A lone tyrosine sits among arginines, lysines and acidic side chains on a mostly helical surface of our target, an addiction module antidote protein from an unclassified Bradyrhizobium.

Target sequence: MTAPDPKDVLRSNPLKIADYLNEAFETDDLPKILAALKEALRAQNVSELSRRMGLRRDRLYKTFGGEIDPDFGRVLKLLEGLEVQITITPRKVRKPQALLKLGRPRKHPHEHK

Starting minibinder, 88 residues: MDQLDEMEAVLDANEDRLTLEEIEVLLEEDNEYFFALYDMRLAFREAVKAGKLSPEQIAEFRRESKALEEQADALDERIMALEARRQQ

In silico complex, binder last:
Amino acid sequence: MTAPDPKDVLRSNPLKIADYLNEAFETDDLPKILAALKEALRAQNVSELSRRMGLRRDRLYKTFGGEIDPDFGRVLKLLEGLEVQITITPRKVRKPQALLKLGRPRKHPHEHK
Amino acid sequence: MDQLDEMEAVLDANEDRLTLEEIEVLLEEDNEYFFALYDMRLAFREAVKAGKLSPEQIAEFRRESKALEEQADALDERIMALEARRQQ
């Protein structure tokens, strides 16, 4: 019953950080996204991260602690410090292929035999 | 005794003798405490929105949370000043 500490999984590990954040971003749920950013930050050596980013530690706590919505510029700075970046992909919501094909209703001719 | 009191006791007893590595450990504990405090305040705000707290409970939580944050802020400034002295 010795599960890895969540900090051990995410600390200084951009691949795991990206997987973790991507899962949250895919929900389109802002509270979940902000919580994930907080936990990814919390898993790091925050003092070393703040020095690398050129931001004060208290600014990081207040920006990402859950009390405010961080501005997007600060989100981008955090992601840079975590060594991950945003990539935009089309939504997985259905594409109305039938609408794109002008509602073609019939199938293939051999089904009418 | 809570975590802040323990950290203060460590500083009171050892401040002049702490190495930079030991100070970094204290900074990590300090950082973790702030995140835990913000988690607690978020949970508190959700409980208020859900109507789960009496006016007395709300007042008590706000008083205690403020006192803890003030203590943590003072401790944070003390640790940062110590770190700065060790780095020149």

Every structure and effect described here is computed rather than measured. Each round edits the best binder so far, called the reference.

## Round 1

Problem: Estimate whether Ala36Ser+Asp39Ala improves, impairs, or maintains binding.

Solution: Likely impairs. Helix 2 gains a hydroxyl and loses a charge, but neither this variant nor the start docks convincingly, so contacts cannot tell us why.

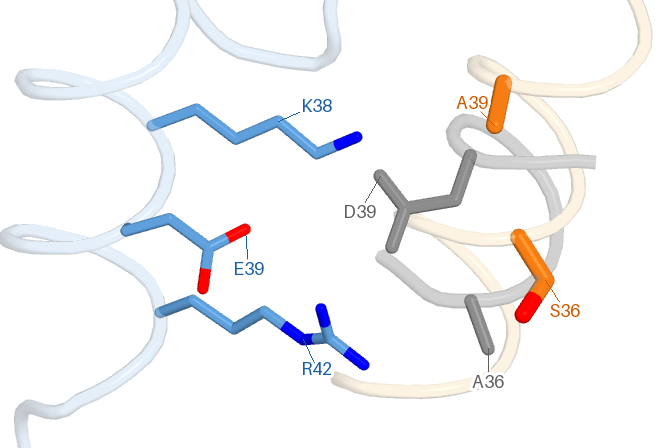
Ala36Ser+Asp39Ala near target Lys38, Glu39 and Arg42, with old side chains gray, new ones orange and target residues blue. Dashes in these pictures mark polar contacts in a single prediction; some don't hold up in repeat predictions, and the text doesn't count them.

## Round 2

Problem: Is predicted binding gained or reduced with Leu42Gln?

Solution: Gained, and this becomes the reference. The binder now settles into a pose, its Gln42 on helix 2 just brushing target Lys38. An amide may suit these charged surroundings better than leucine.

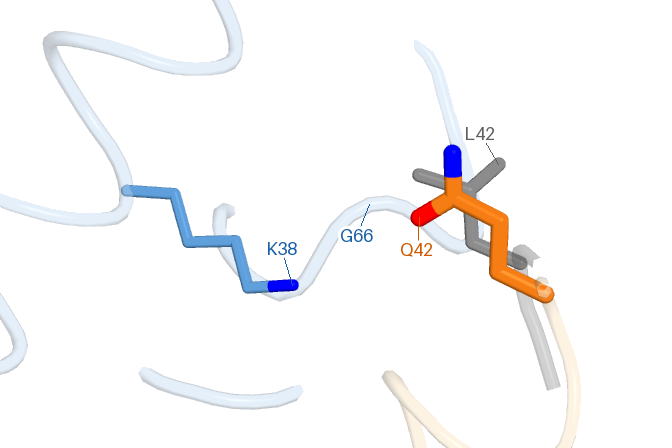
Leu42Gln with target Lys38 and Gly66.

## Round 3

Problem: Consider Phe35Asn+Arg41Met. Does it raise, lower, or preserve predicted binding?

Solution: Lowers it sharply. On the reference's helix 2, Phe35 rests against target Lys38, Leu41, Arg42 and Tyr61, while binder Arg41 pairs with target Glu67. With both ring and charge gone, no reliable pose remains.

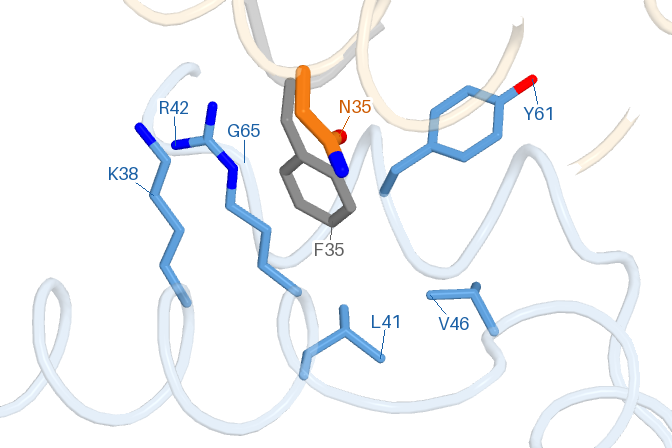
Phe35Asn, overlaid on the reference pose, with target Leu41, Arg42 and Tyr61.

## Round 4

Problem: Should Phe34Met+Phe35Glu+Arg41Tyr bind worse than the reference?

Solution: Yes, it is predicted to be worse. The binder shifts: its Met34 meets target Arg57 and Tyr61, and its Glu35 pairs with target Lys7, but its Tyr41 finds no steady partner. Salt bridges to target Arg42, Arg51 and Glu67 disappear, and the new contacts apparently cannot compensate.

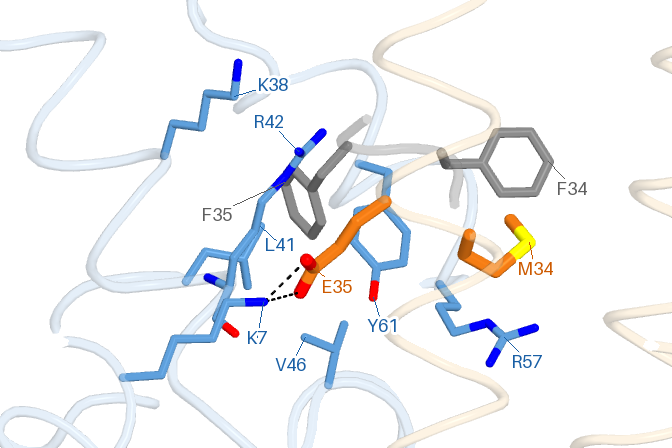
Phe34Met+Phe35Glu with target Lys7, Arg57 and Tyr61.

## Round 5

Problem: Estimate whether Phe35Ile+Ala36Glu+Glu77Tyr improves, impairs, or maintains binding.

Solution: Likely impairs, severely, and docking becomes uncertain. In the reference, Ala36 only grazes target Arg42, and Glu77 on helix 3 has no steady partner. That makes losing the well-packed Phe35 ring the leading suspect, though the edits are not separated.

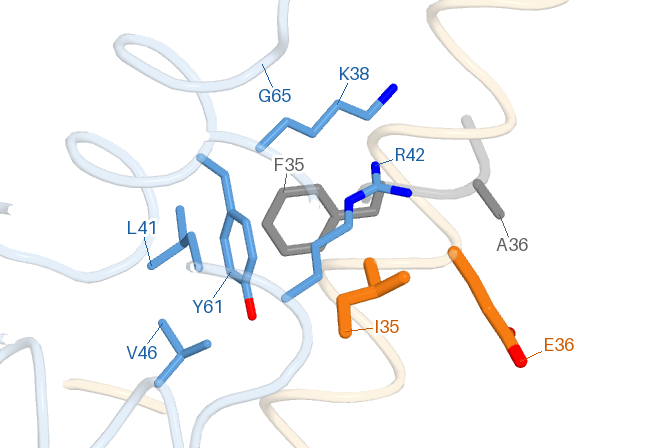
Phe35Ile+Ala36Glu with target Lys38, Arg42 and Tyr61.

## Round 6

Problem: Is predicted binding gained or reduced with Glu32Ile+Phe35Asn?

Solution: Greatly reduced, with no dependable pose. Helix 2 gives up both the Phe35 packing and the salt bridge from its Glu32 to target Arg42. Either loss could matter.

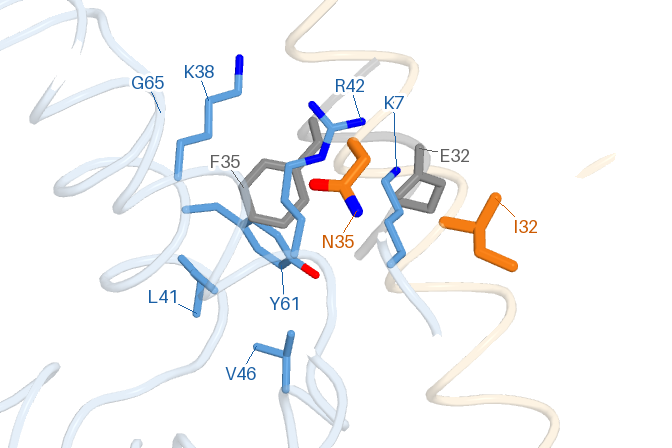
Glu32Ile+Phe35Asn with target Lys7, Arg42 and Tyr61.

## Round 7

Problem: Consider Ala72Glu+Glu83Arg. Does it raise, lower, or preserve predicted binding?

Solution: Raises it, and both helix 3 edits carry forward. Where Ala72 has no steady contact, Glu72 pairs with target Arg57. The charge reversal at 83 trades a salt bridge with target Arg51 for one with target Glu48. The pose also shifts, bringing binder Phe34 against target Val46 and Arg57, so charge pairing and packing may both contribute.

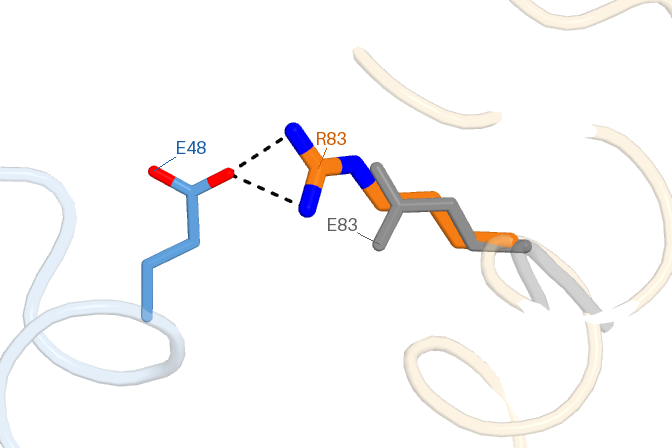
Glu83Arg with target Glu48, the old binder overlaid on the new pose.

## Round 8

Problem: Would you expect Phe34Ile+Tyr38Asp to bind worse than the reference?

Solution: Yes, it should be far worse. Binder Phe34 touches target Val46, Arg57, Asp58 and Tyr61, whereas isoleucine keeps only the tyrosine. Binder Tyr38 lies against target Tyr61 and Lys62 and hydrogen-bonds to target Glu67, whereas aspartate hardly reaches the surface. The smaller side chains probably leave this patch poorly covered.

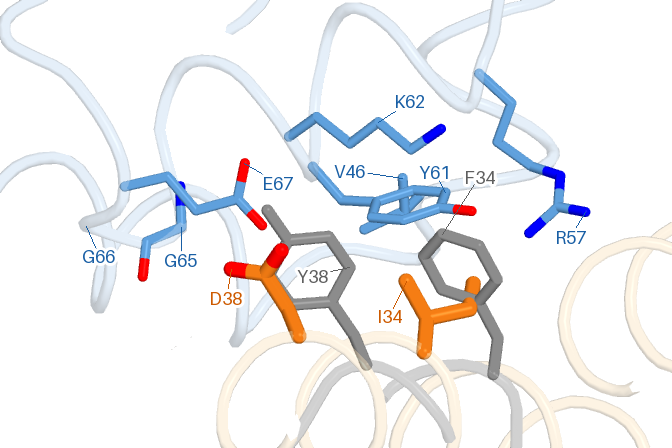
Phe34Ile+Tyr38Asp with target Val46, Arg57, Tyr61 and Glu67.

## Round 9

Problem: Estimate whether Gln3Glu+Arg41His+Gln57Glu improves, impairs, or maintains binding.

Solution: Likely improves, and all three join the reference. These positions, one per helix, make no steady target contact before or after, so direct contacts offer no explanation. Elsewhere, binder Tyr38, Asp39 and Gln42 gain contacts with target Asp58, Tyr61 and Glu67, respectively. A more negative binder may suit this arginine-rich site.

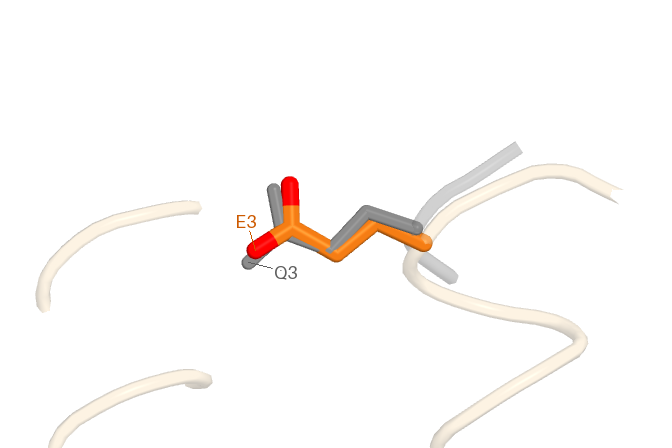
Gln3Glu, with no target residue near enough to draw.

## Round 10

Problem: Is predicted binding gained or reduced with Phe35Glu+Asp76Glu?

Solution: Reduced by a wide margin, and the binder cannot be placed reliably. A charge replaces the ring lying against target Arg42, Val46 and Tyr61. On helix 3, Asp76 hydrogen-bonds to target Ser47 and bridges target Arg51 and Arg57, an arrangement that the longer glutamate may not fit.

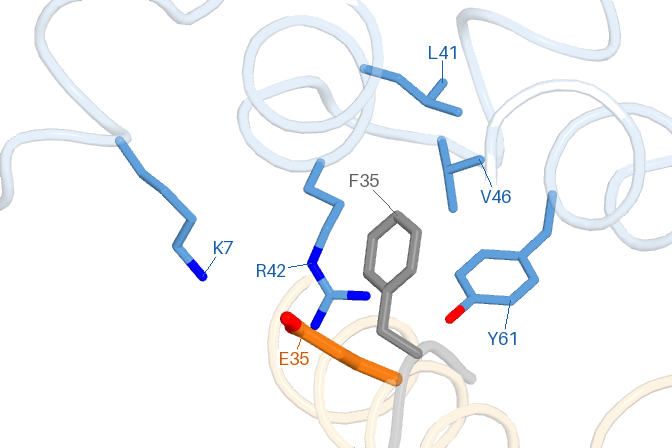
Phe35Glu, overlaid on the reference pose, with target Arg42, Val46 and Tyr61.

## Round 11

Problem: Consider Asp76Ala. Does it raise, lower, or preserve predicted binding?

Solution: Lowers it greatly. Alanine can neither hydrogen-bond to target Ser47 nor pair with target Arg51 and Arg57, and the contacts of binder Asn31 rearrange too. This single edit points to the carboxylate as an anchor.

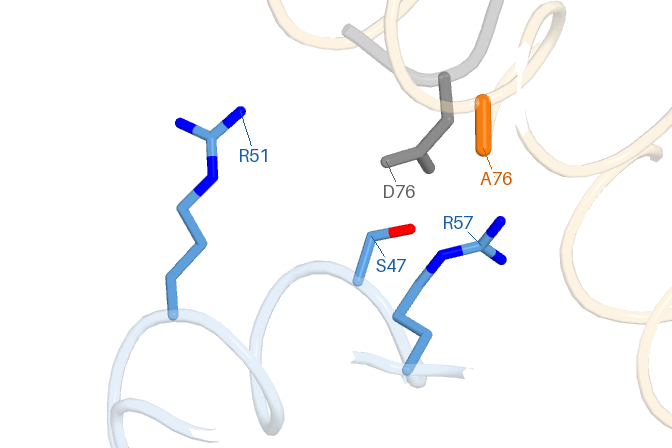
Asp76Ala with target Ser47, Arg51 and Arg57.

## Round 12

Problem: Should Phe34Tyr+Glu72Gln+Arg83Thr bind worse than the reference?

Solution: Yes, far worse by prediction, with no settled pose. The charges that pair with target Arg57 and Glu48 both vanish, and the closely packed ring at binder position 34 gains a hydroxyl. We cannot separate these effects.

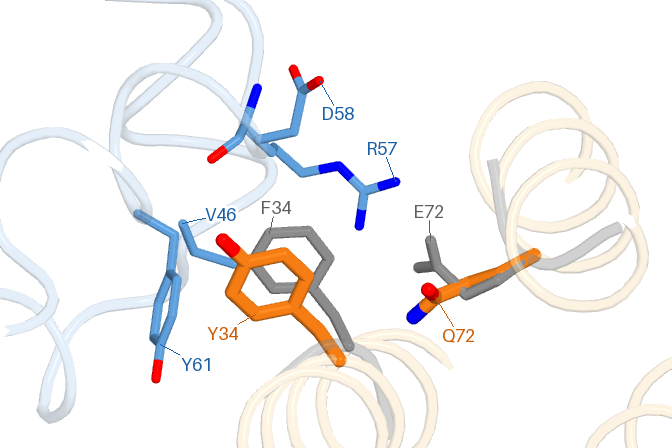
Phe34Tyr+Glu72Gln, overlaid on the reference pose, with target Val46, Arg57, Asp58 and Tyr61.

## Round 13

Problem: Estimate whether Glu28Met+Phe35His+Arg45Leu improves, impairs, or maintains binding.

Solution: Likely impairs, heavily. On helix 2, Met28 drops the salt bridge to target Arg11. Binder His35 still meets target Arg42 and Tyr61, even hydrogen-bonding to the latter, but misses target Val46. Position 45 only skims target Glu67 either way, so the first two edits are likelier causes.

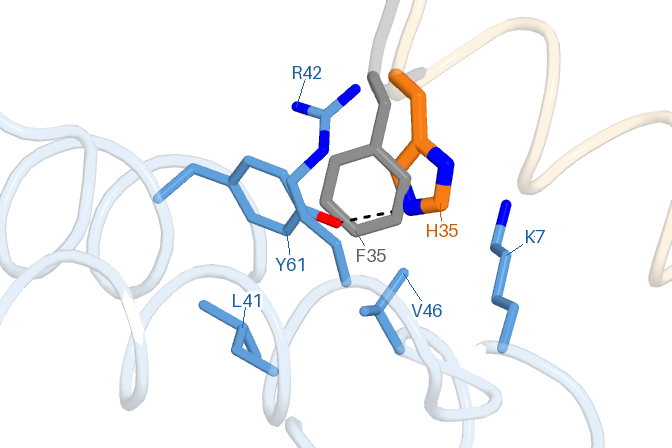
Phe35His with target Arg42, Val46 and Tyr61.

## Round 14

Problem: Is predicted binding gained or reduced with Asp39Glu?

Solution: Sharply reduced. Asp39 on helix 2 pairs with target Arg42 and hydrogen-bonds to target Tyr61, and glutamate holds neither contact. The charge is unchanged, so one extra methylene presumably puts the carboxylate out of position.

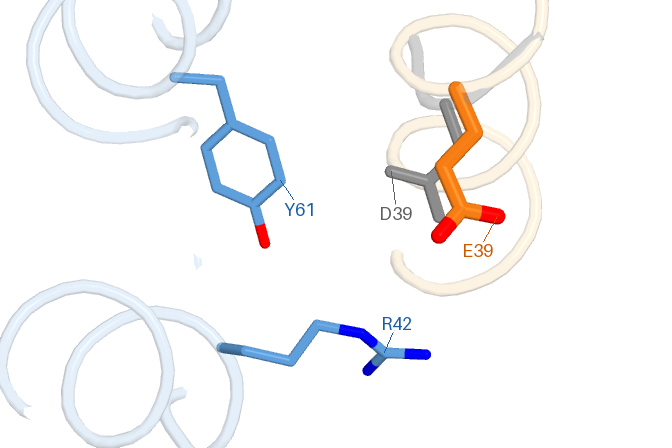
Asp39Glu with target Arg42 and Tyr61.

## Round 15

Problem: Consider Tyr38Thr+Asp39Phe+Arg45His. Does it raise, lower, or preserve predicted binding?

Solution: Lowers it steeply, leaving no trustworthy pose. The binder loses the ring covering target Asp58 and Tyr61, along with the Asp39 carboxylate. Both plausibly matter more than its marginal contact at position 45.

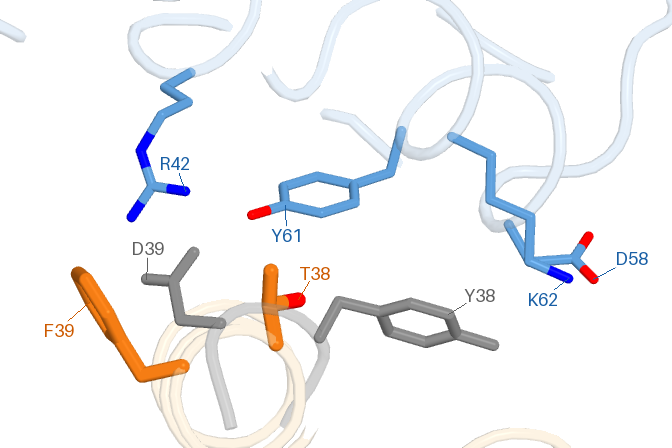
Tyr38Thr+Asp39Phe, overlaid on the reference pose, with target Arg42, Asp58 and Tyr61.

## Round 16

Problem: Would you expect Glu28Asn+Asp76Arg to bind worse than the reference?

Solution: Yes, it should be much worse, and its placement is uncertain. Asn28 lacks the charge that pairs with target Arg11, while binder Arg76 puts a positive group where target Arg51 and Arg57 would probably repel it.

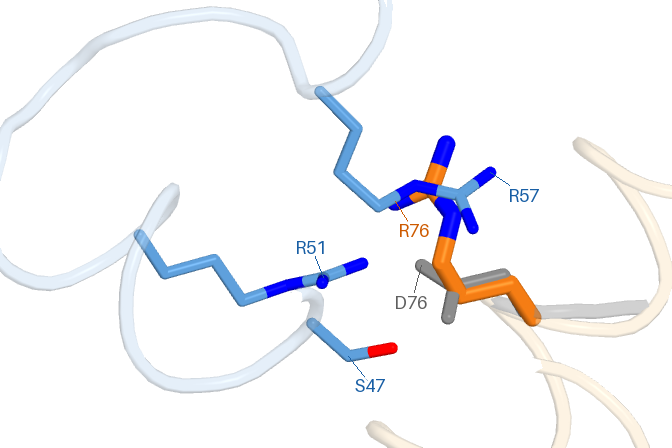
Asp76Arg, overlaid on the reference pose, with target Ser47, Arg51 and Arg57.

## Round 17

Problem: Estimate whether Glu77Met improves, impairs, or maintains binding.

Solution: Likely impairs. In the current pose, binder Glu77 forms a salt bridge with target Arg51, which methionine merely grazes. The hydrogen bond from binder Asp39 to target Tyr61 also goes. The cost is smaller than for Asp76Ala, perhaps because Glu77 has fewer partners.

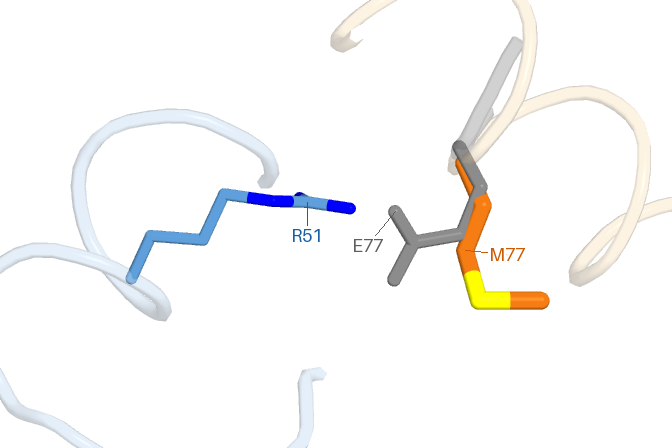
Glu77Met with target Arg51.

## Round 18

Problem: Is predicted binding gained or reduced with Glu72Ala?

Solution: Greatly reduced. Restoring alanine removes a salt bridge to target Arg57. Binder Asp30 picks up that arginine, but binder Phe34 leaves target Val46 and binder Asp39 loses its bridge to target Arg42. This isolates one edit from round 7 and suggests that Glu72 helps hold the wider interface in register.

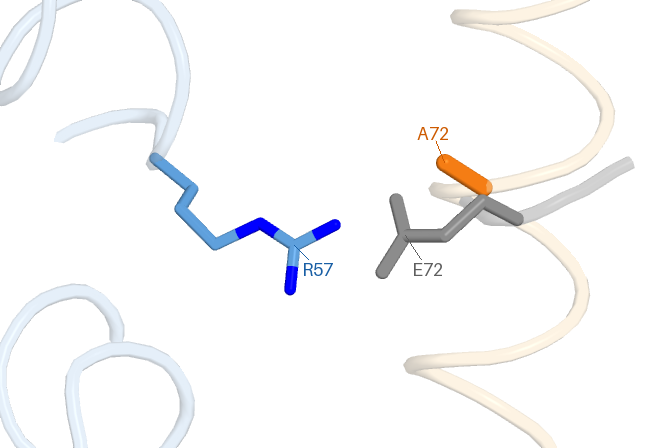
Glu72Ala with target Arg57.

## What this target wants

The best design is the round 9 reference, carrying Gln3Glu+Arg41His+Leu42Gln+Gln57Glu+Ala72Glu+Glu83Arg. It is predicted to bind far better than the start, through a confidently modelled interface.

Final sequence: MDELDEMEAVLDANEDRLTLEEIEVLLEEDNEYFFALYDMHQAFREAVKAGKLSPEEIAEFRRESKALEEQEDALDERIMALRARRQQ

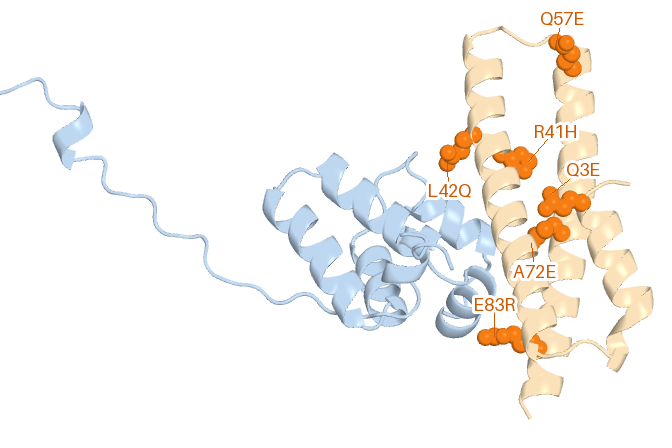
The final complex, target pale blue and binder pale orange, with side chains that differ from the start as orange spheres.

On binder helix 2, the predictions favor aromatic Phe34, Phe35 and Tyr38 around the target's Tyr61, although these rings are only ever replaced alongside other edits. Polar binder residues flank them: a short Asp39 for target Arg42 and Tyr61, Glu28 for target Arg11, Asn31 for target Asn45 and Ser47, and Gln42 for the backbone of target Gly65.

On helix 3, they favor an acidic cluster of Glu72, Asp73, Asp76 and Glu77 facing target Arg51 and Arg57, with single edits supporting Glu72 and Asp76 most strongly. Binder Met80 packs alongside, and binder Arg83 pairs with target Glu48. The roles of binder Asn31, Asp73 and Met80 rest on modelled contacts alone.

The predictions argue against shrinking the aromatic side chains or making them more polar, and against removing the acids at 72, 76 or 77. They also disfavor lengthening Asp39, where reach appears to matter even when the charge stays the same.